Biochemist: The target is a cold shock DNA/RNA-binding protein.

Target sequence: MEKGTVKWFNDSKGFGFLEQENGEDVFVHFSAITGDGFKSLTEGDKVTFDVTRGPKGLQAANVTRM

Starting minibinder sequence: SDEEEEAEVEELASQPSPDDRQLATLIRILRRLAREAKREGKASEYSAFWTKIALEIVKDALAKPKNDGQRRRFKMAERLIKKNARILKKYQ

Co-folded model of the target and the binder:
């Protein structure tokens, strides 16, 4: 489980990037955001997440607002 | 030149608007993938996905620039995206 901050999130495309302390940016797709309803993030939100390395590079899973 | 392109990307990255900053992120990804493709002689499996996303986002941005300065920056972003897309296609 990692902690980070939402760098930006594009609501219309459903993806964004999270910044980690001393690490590379992590791609986040809206389907990785926990909870019900419309899944979105706002620049500056503090989040927890898991990191996987996939075909698109580093990708977030289980993204939860702190 | 690479120096000129870096300055162009930084101009986008330094803007207060998220639209400019999103394009800067996408261009940096494509430039890295293009450099890696030249070095390796083959484009990364990620190249098609990021090229498609970058082209979609710059197209959407160009449809609604907020002022002439932003329109100019979005046109510059489109040029950089298309340049790197052509490089990546060459190494497919």
């Amino acid at each position: 489980m990692e902690k980070g901050t939402v760098k930006w999130f594009n609501d219309s495309k459903g993806f964004g990037f999270l910044e980690q302390e001393n690490g590379e940016d992590v791609f986040v797709h809206f389907s990785a955001i926990t909870g019900d309803g419309f899944k979105s993030l706002t620049e500056g939100d503090k989040v927890t997440f898991d990191v996987t390395r996939g075909p698109k590079g580093l990708q977030a899973a289980n993204v939860t607002r702190m | 030149s690479d120096e000129e392109e870096e300055a162009e990307v930084e101009e986008l990255a330094s803007q207060p608007s998220p639209d400019d900053r999103q394009l800067a992120t996408l261009i940096r990804i494509l430039r890295r993938l293009a450099r890696e493709a030249k070095r390796e002689g083959k484009a990364s499996e990620y190249s098609a996905f990021w090229t498609k996303i970058a082209l979609e986002i710059v197209k959407d941005a160009l449809a609604k620039p907020k002022n002439d300065g932003q329109r100019r920056r979005f046109k510059m972003a489109e040029r950089l995206i298309k340049k790197n897309a052509r490089i990546l296609k060459k190494y497919q």

Structural biologist: All the structures and effects on binding here are computed by a model, not measured.

Biochemist: The first mutant changes the binder's proline 18 to asparagine and glutamine 22 to tyrosine. What happens?

Structural biologist: The pair is predicted to weaken binding, so the starting design remains our template. Both positions lie in helix 2. Pro18 only grazes the target's Glu43, while Gln22 rests against target Trp8 and Asn10 and hydrogen-bonds to the latter. A bulky tyrosine may be unable to keep that bond, but the mutant cannot be placed reliably, and either change could be responsible.

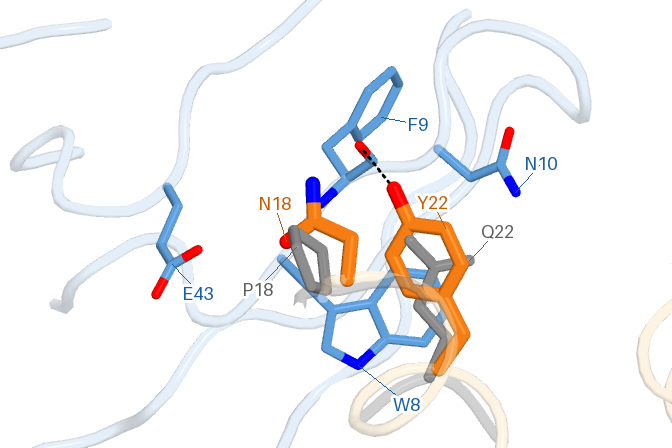
Proline 18 to asparagine and glutamine 22 to tyrosine, with old side chains gray, new ones orange, and target Trp8, Phe9, Asn10 and Glu43 blue. These views use one predicted model apiece and draw its polar contacts as dashes; some don't hold up in repeat predictions, and the text doesn't count them.

Biochemist: What about tryptophan 50 to valine with isoleucine 57 to leucine, in helix 3?

Structural biologist: The predicted effect is positive, and this becomes the template. Trp50 lies against the target's Phe17 and Phe27, whereas valine makes no lasting contact. Leu57 touches target Lys13 and Phe15, as isoleucine does. Elsewhere, binder Leu26 gains target Trp8 and Phe17, binder Thr25 trades Phe17 for Lys7, and binder Tyr46 leaves target Pro55. Removing the large ring may let the helices settle differently, though neither change can take the credit alone.

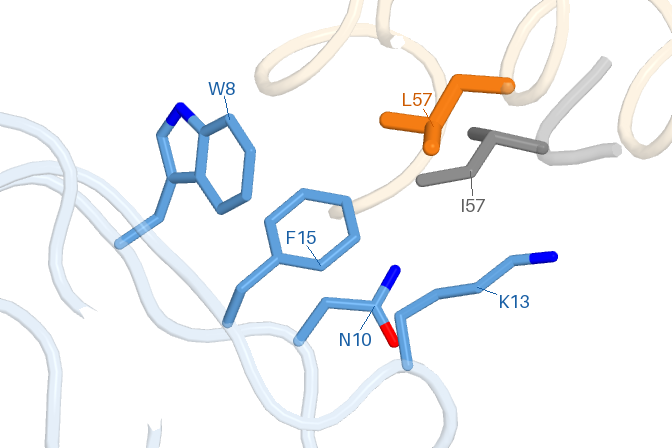
Isoleucine 57 to leucine, with target Trp8, Asn10, Lys13 and Phe15.

Biochemist: And isoleucine 29 to leucine with tyrosine 46 to isoleucine?

Structural biologist: Together they are predicted to destabilize the complex severely, and neither is kept. In the template, Ile29 on helix 2 meets the target's Phe17 and Asp25, and Tyr46 on helix 3 meets its Gly57. Differently branched side chains might fit these surfaces poorly, but the mutant's modelled position is too uncertain to say.

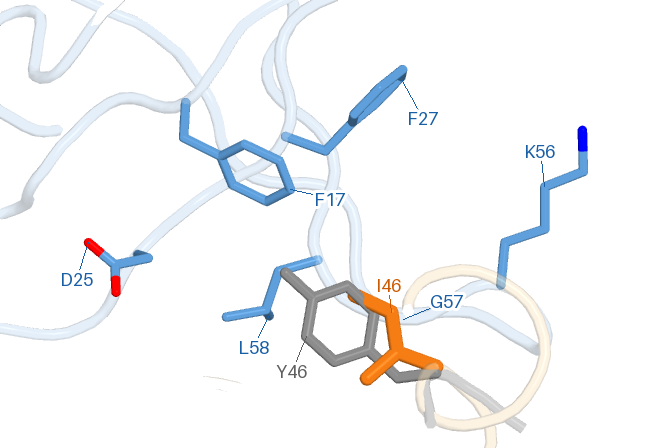
Tyrosine 46 to isoleucine, laid onto the template's pose, with target residues including Phe27, Lys56 and Gly57.

Biochemist: How does phenylalanine 49 to tyrosine fare?

Structural biologist: It is predicted to be deleterious, so phenylalanine stays. That helix 3 ring sits against the target's Phe27. Tyrosine adds just a hydroxyl, which can be costly to bury without a hydrogen-bond partner. That is only an inference, since no dependable arrangement emerges for this mutant.

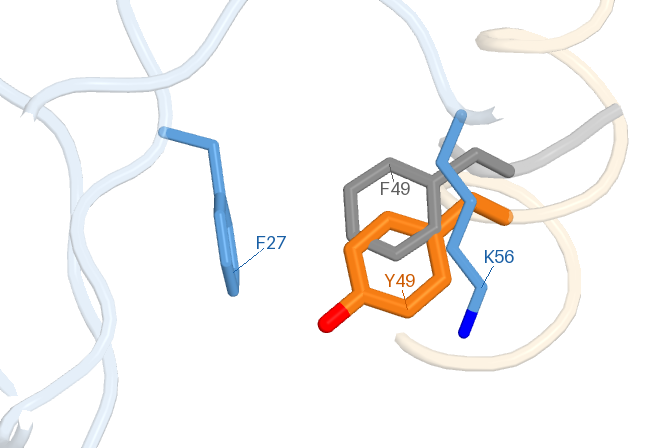
Phenylalanine 49 to tyrosine, with target Phe27 and Lys56.

Biochemist: Back on helix 2, what does leucine 26 to valine do?

Structural biologist: The change is predicted to be neutral, and the template keeps leucine. Leu26 reaches both Trp8 and Phe17 on the target's strands, while the shorter valine reaches only Phe17. The contact with Trp8 from this position therefore seems dispensable.

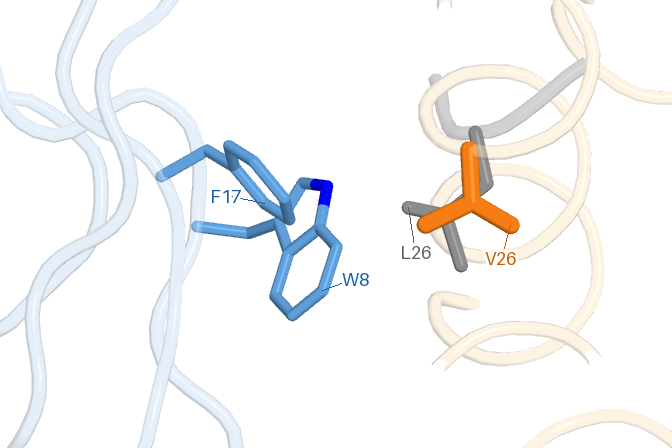
Leucine 26 to valine, with target Trp8 and Phe17.

Biochemist: Suppose we change tyrosine 46 to glutamate.

Structural biologist: That is predicted to strengthen binding greatly, and it is carried forward. Tyrosine touches only the target's Gly57. Glutamate lies along both Lys56 and Gly57 in that loop, and its backbone hydrogen-bonds to the backbone of target Pro55. Helix 2 also adjusts: Thr25 returns from target Lys7 to Phe17, while Leu26 and Ile29 lose target Trp8 and Asp25, respectively. With Arg53 and Lys56, this stretch of the target is positively charged, so an acid plausibly suits it, although no salt bridge appears and the target's Glu24 puts a like charge nearby.

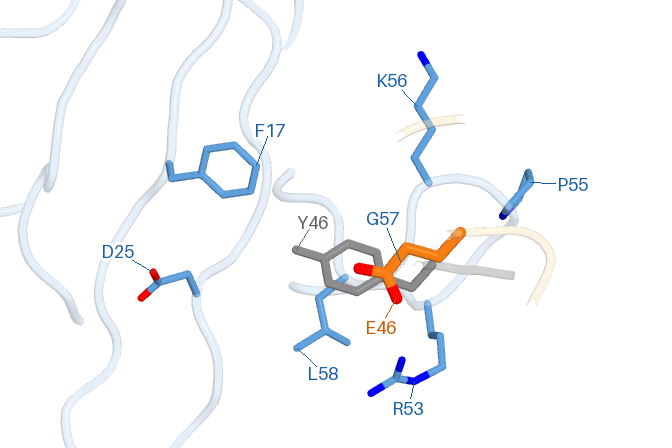
Tyrosine 46 to glutamate, with target residues including Arg53, Pro55, Lys56 and Gly57.

Biochemist: What comes of aspartate 19 to tyrosine?

Structural biologist: Predicted binding is essentially unchanged, so the template stands. Neither side chain at this helix 2 position engages the target consistently. Binder Leu57 loses its contacts with target Lys13 and Phe15 in this mutant, at no apparent cost.

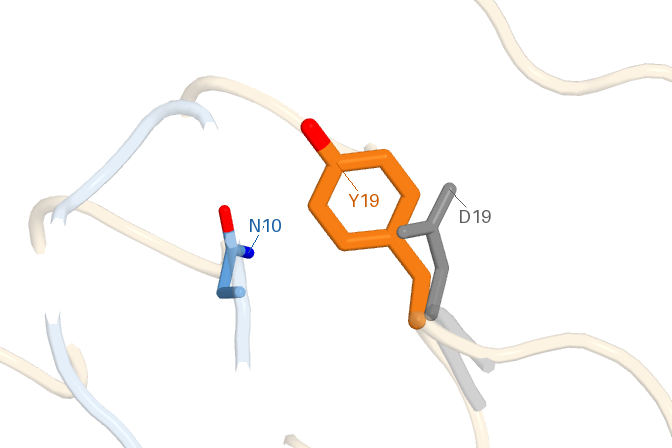
Aspartate 19 to tyrosine, with target Asn10.

Biochemist: And phenylalanine 49 to tryptophan?

Structural biologist: The predicted effect is strongly negative, and Phe49 is retained. Both rings lie against the target's Phe27 and Lys56, and tryptophan even adds a hydrogen bond to the Lys56 backbone, so the contacts do not explain the loss. Taken with the tyrosine mutant, it suggests a site with little tolerance for a larger or more polar ring.

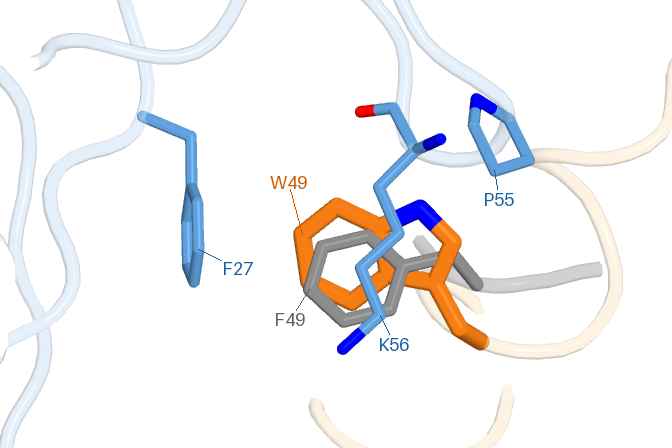
Phenylalanine 49 to tryptophan, with target Phe27, Pro55 and Lys56.

Biochemist: Next is glutamine 22 to asparagine with glutamate 56 to leucine.

Structural biologist: This mutant is predicted to be highly deleterious and is set aside. It has no trustworthy placement on the target. Asparagine keeps the amide of Gln22 but is one carbon shorter, so it may fall short of target Trp8 and Asn10. The binder's Glu56, on helix 3, only brushes target Lys13, though leucine would remove a complementary charge there. The two effects cannot be separated.

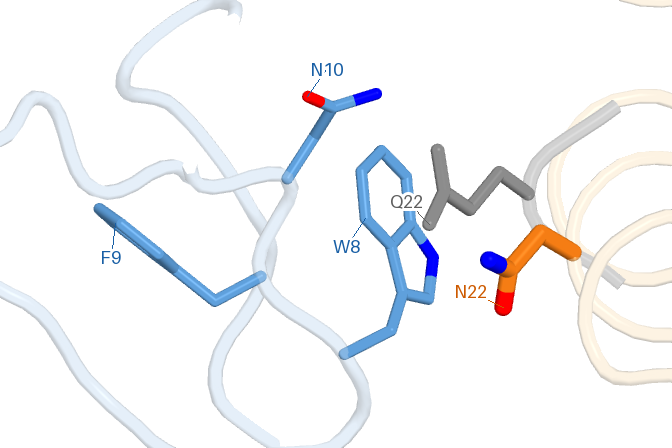
Glutamine 22 to asparagine, with target Trp8, Phe9 and Asn10.

Biochemist: What is the result for valine 50 to lysine?

Structural biologist: Lysine is predicted to stabilize the complex and joins the template. Where valine has no regular partner, lysine lies against the target's Phe17 and hydrogen-bonds to the backbone of its Lys56. A long hydrocarbon stem with an amine tip seems suited to a ring beside a backbone carbonyl. Binder Leu26 and Ile53 also pick up target Trp8 and Phe27, respectively, while binder Glu46 loses its backbone bond to Pro55 and Leu57 leaves target Lys13.

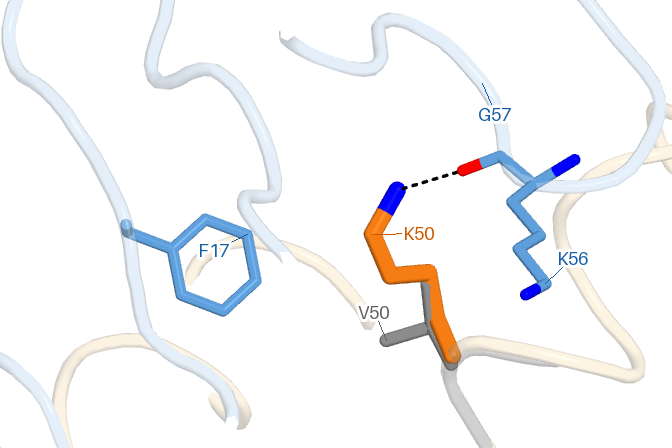
Valine 50 to lysine, with target Phe17, Lys56 and Gly57.

Biochemist: How about glutamate 46 to aspartate together with lysine 50 to serine?

Structural biologist: Their predicted effect is negative, so both are dropped. Aspartate still meets the target's Lys56 and Gly57, and binder Asp60 gains packing against target Lys13, but serine loses both of lysine's contacts. Lost reach at position 50 is a likely cause, though the shorter acid may contribute.

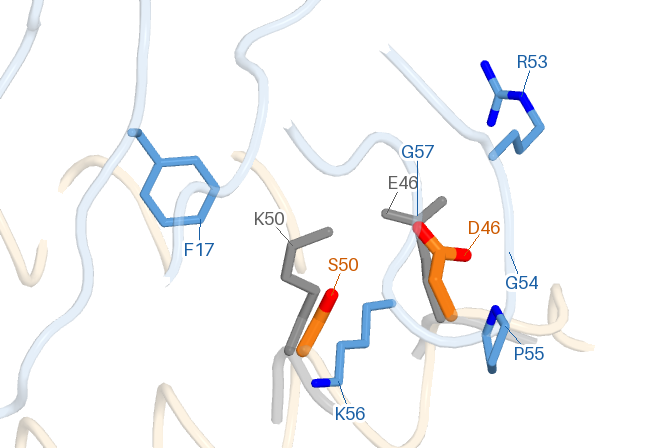
Glutamate 46 to aspartate and lysine 50 to serine, with target Phe17 and Arg53 through Gly57.

Biochemist: And lysine 50 to phenylalanine, on its own?

Structural biologist: It is predicted to weaken binding, and lysine stays. The ring contacts the target's Phe17 and Phe27 but cannot make lysine's hydrogen bond to the target backbone. Binder Glu46 regains its bond to target Pro55, and Leu57 its contact with target Lys13, without making up the difference. Lysine's polar tip appears to matter more than extra aromatic packing.

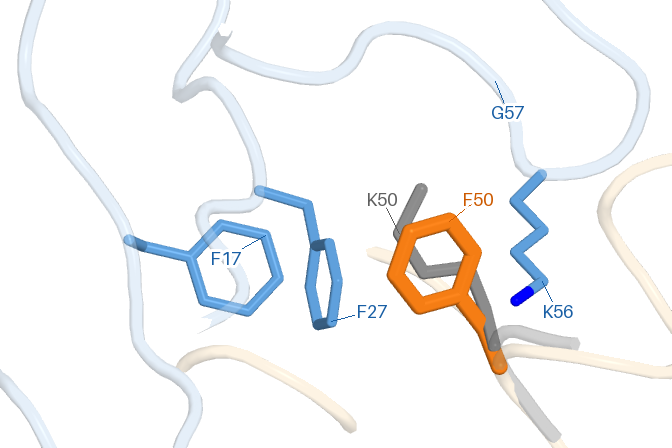
Lysine 50 to phenylalanine, with target Phe17, Phe27, Lys56 and Gly57.

Biochemist: What follows from leucine 55 to arginine?

Structural biologist: The prediction is neutral, leaving the template as it is. Neither residue at this helix 3 position holds a contact with the target, which probably explains why such different chemistry is tolerated.

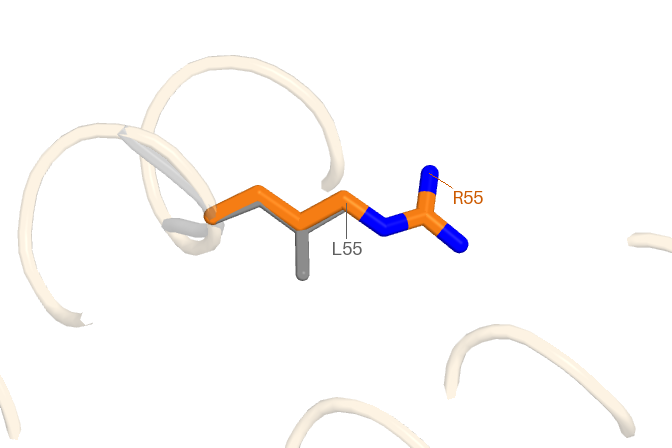
Leucine 55 to arginine, with no target residue close enough to be drawn.

Biochemist: Its neighbor, then: glutamate 56 to aspartate?

Structural biologist: That too is predicted to be neutral and is not adopted. Aspartate forms a salt bridge with the target's Lys13, which glutamate only skims. Salt bridges on a protein surface compete with water, so a new one may bring little net gain.

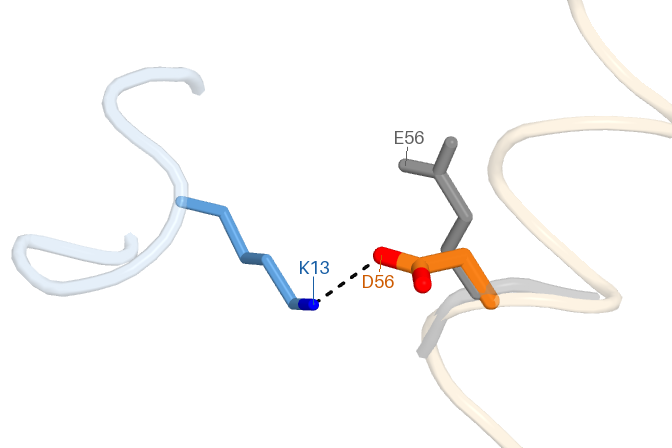
Glutamate 56 to aspartate, with target Lys13.

Biochemist: What does glutamate 46 to serine do?

Structural biologist: Serine is predicted to destabilize the complex sharply, so Glu46 remains. The smaller residue keeps contact with the target's Lys56 but loses Gly57, and it carries no charge. This supports the idea that the loop favors glutamate's reach and negative charge, without showing which matters more.

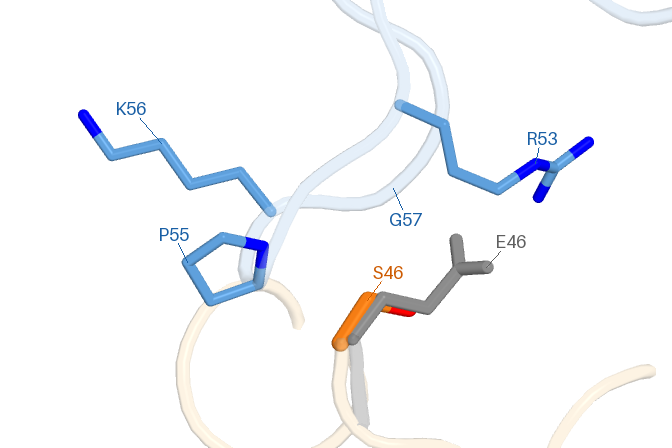
Glutamate 46 to serine, with target Arg53, Pro55, Lys56 and Gly57.

Biochemist: And lysine 50 to glutamate with leucine 57 to methionine?

Structural biologist: The combination is predicted to weaken binding greatly and is discarded. Glu50 hardly reaches the target's Phe17 and Lys56, and its carboxylate cannot donate lysine's hydrogen bond. Met57 keeps target Phe15 and adds Lys13. Meanwhile, binder Gln22, Leu26 and Ile53 lose their packing against target Asn10, Trp8 and Phe27, respectively. The charge reversal is a plausible cause, but methionine cannot be cleared.

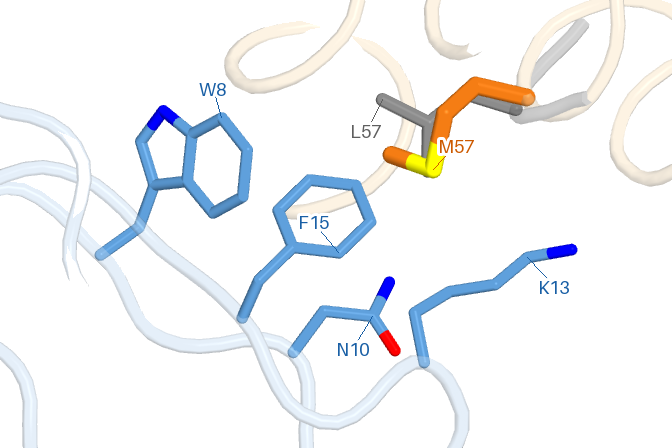
Leucine 57 to methionine, with target Trp8, Asn10, Lys13 and Phe15.

Biochemist: How does glutamine 22 to isoleucine turn out?

Structural biologist: It is predicted to be deleterious, so glutamine is kept. Isoleucine sits against the target's Trp8 and Phe17 but gives up Asn10 and its hydrogen bond. Binder Thr25 leaves Trp8 to bond with target Lys7 and Asp25, and binder Pro18 settles against target Glu43. These new contacts apparently fail to replace the polar network around Trp8 and Asn10.

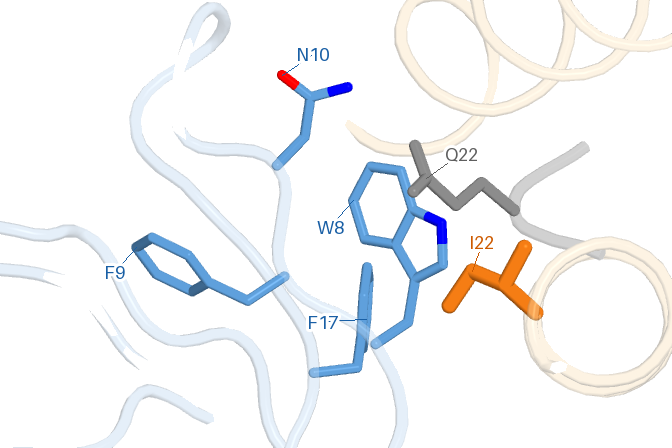
Glutamine 22 to isoleucine, with target Trp8, Phe9, Asn10 and Phe17.

Biochemist: What about arginine 21 to alanine?

Structural biologist: The predicted effect is negligible, and the template keeps arginine. On helix 2, Arg21 forms a salt bridge with the target's Glu43, whereas alanine merely grazes its Trp8. That charge pair seems to contribute little.

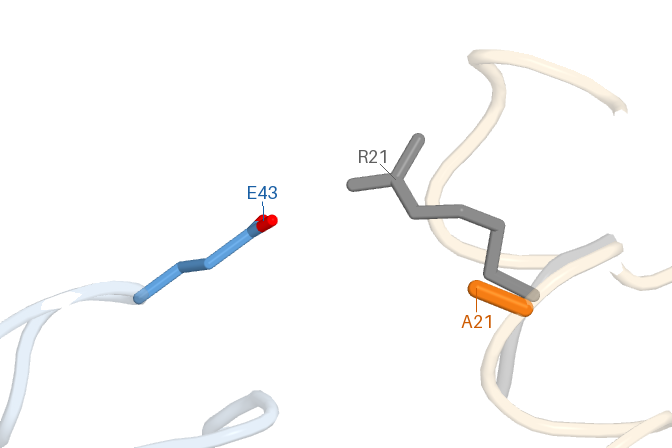
Arginine 21 to alanine, with target Glu43.

Biochemist: Which design comes out best overall?

Structural biologist: The one that differs from the start by tyrosine 46 to glutamate, tryptophan 50 to lysine and isoleucine 57 to leucine. Together, these changes are predicted to strengthen binding greatly.

Its sequence is: SDEEEEAEVEELASQPSPDDRQLATLIRILRRLAREAKREGKASEESAFKTKIALELVKDALAKPKNDGQRRRFKMAERLIKKNARILKKYQ

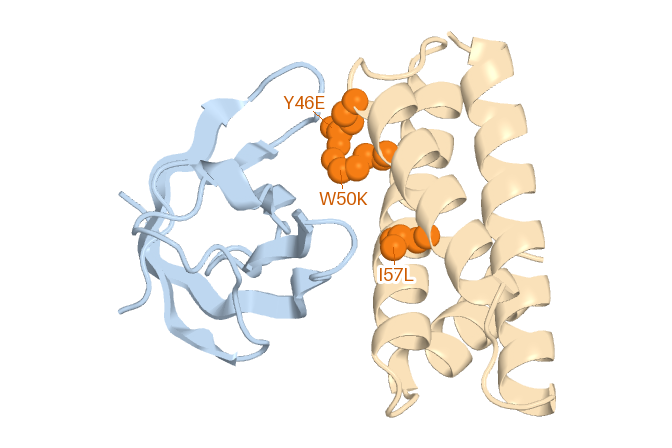
The whole final complex, with the target pale blue, the binder pale orange and side chains that differ from the start as orange spheres.

Biochemist: So what does this target want from a binder?

Structural biologist: The predictions favor two helices that cover the aromatic residues on the target's strands and offer polar partners to its loops. In the final interface, which is modelled with confidence, binder Thr25, Leu26 and Ile29 cover target Trp8 and Phe17, with Thr25 hydrogen-bonding to Trp8. Binder Phe49, Ile53 and Leu57 cover target Phe15 and Phe27.

The clearest preferences are for glutamate at binder position 46, beside the target's basic loop, and lysine at 50, where it both packs and donates a hydrogen bond. Phenylalanine is favored at 49, as is glutamine at 22, which reaches target Asn10. Binder positions 19 and 55 tolerate the changes tried, 26 accepts valine, and salt bridges from 21 or 56 make little predicted difference.

The predictions argue against larger rings at 49, serine or tyrosine at 46, and purely hydrophobic side chains at 22 or 50. Shortening the amide at 22 and placing serine or an acid at 50 also look unfavorable, though that evidence comes only from paired changes.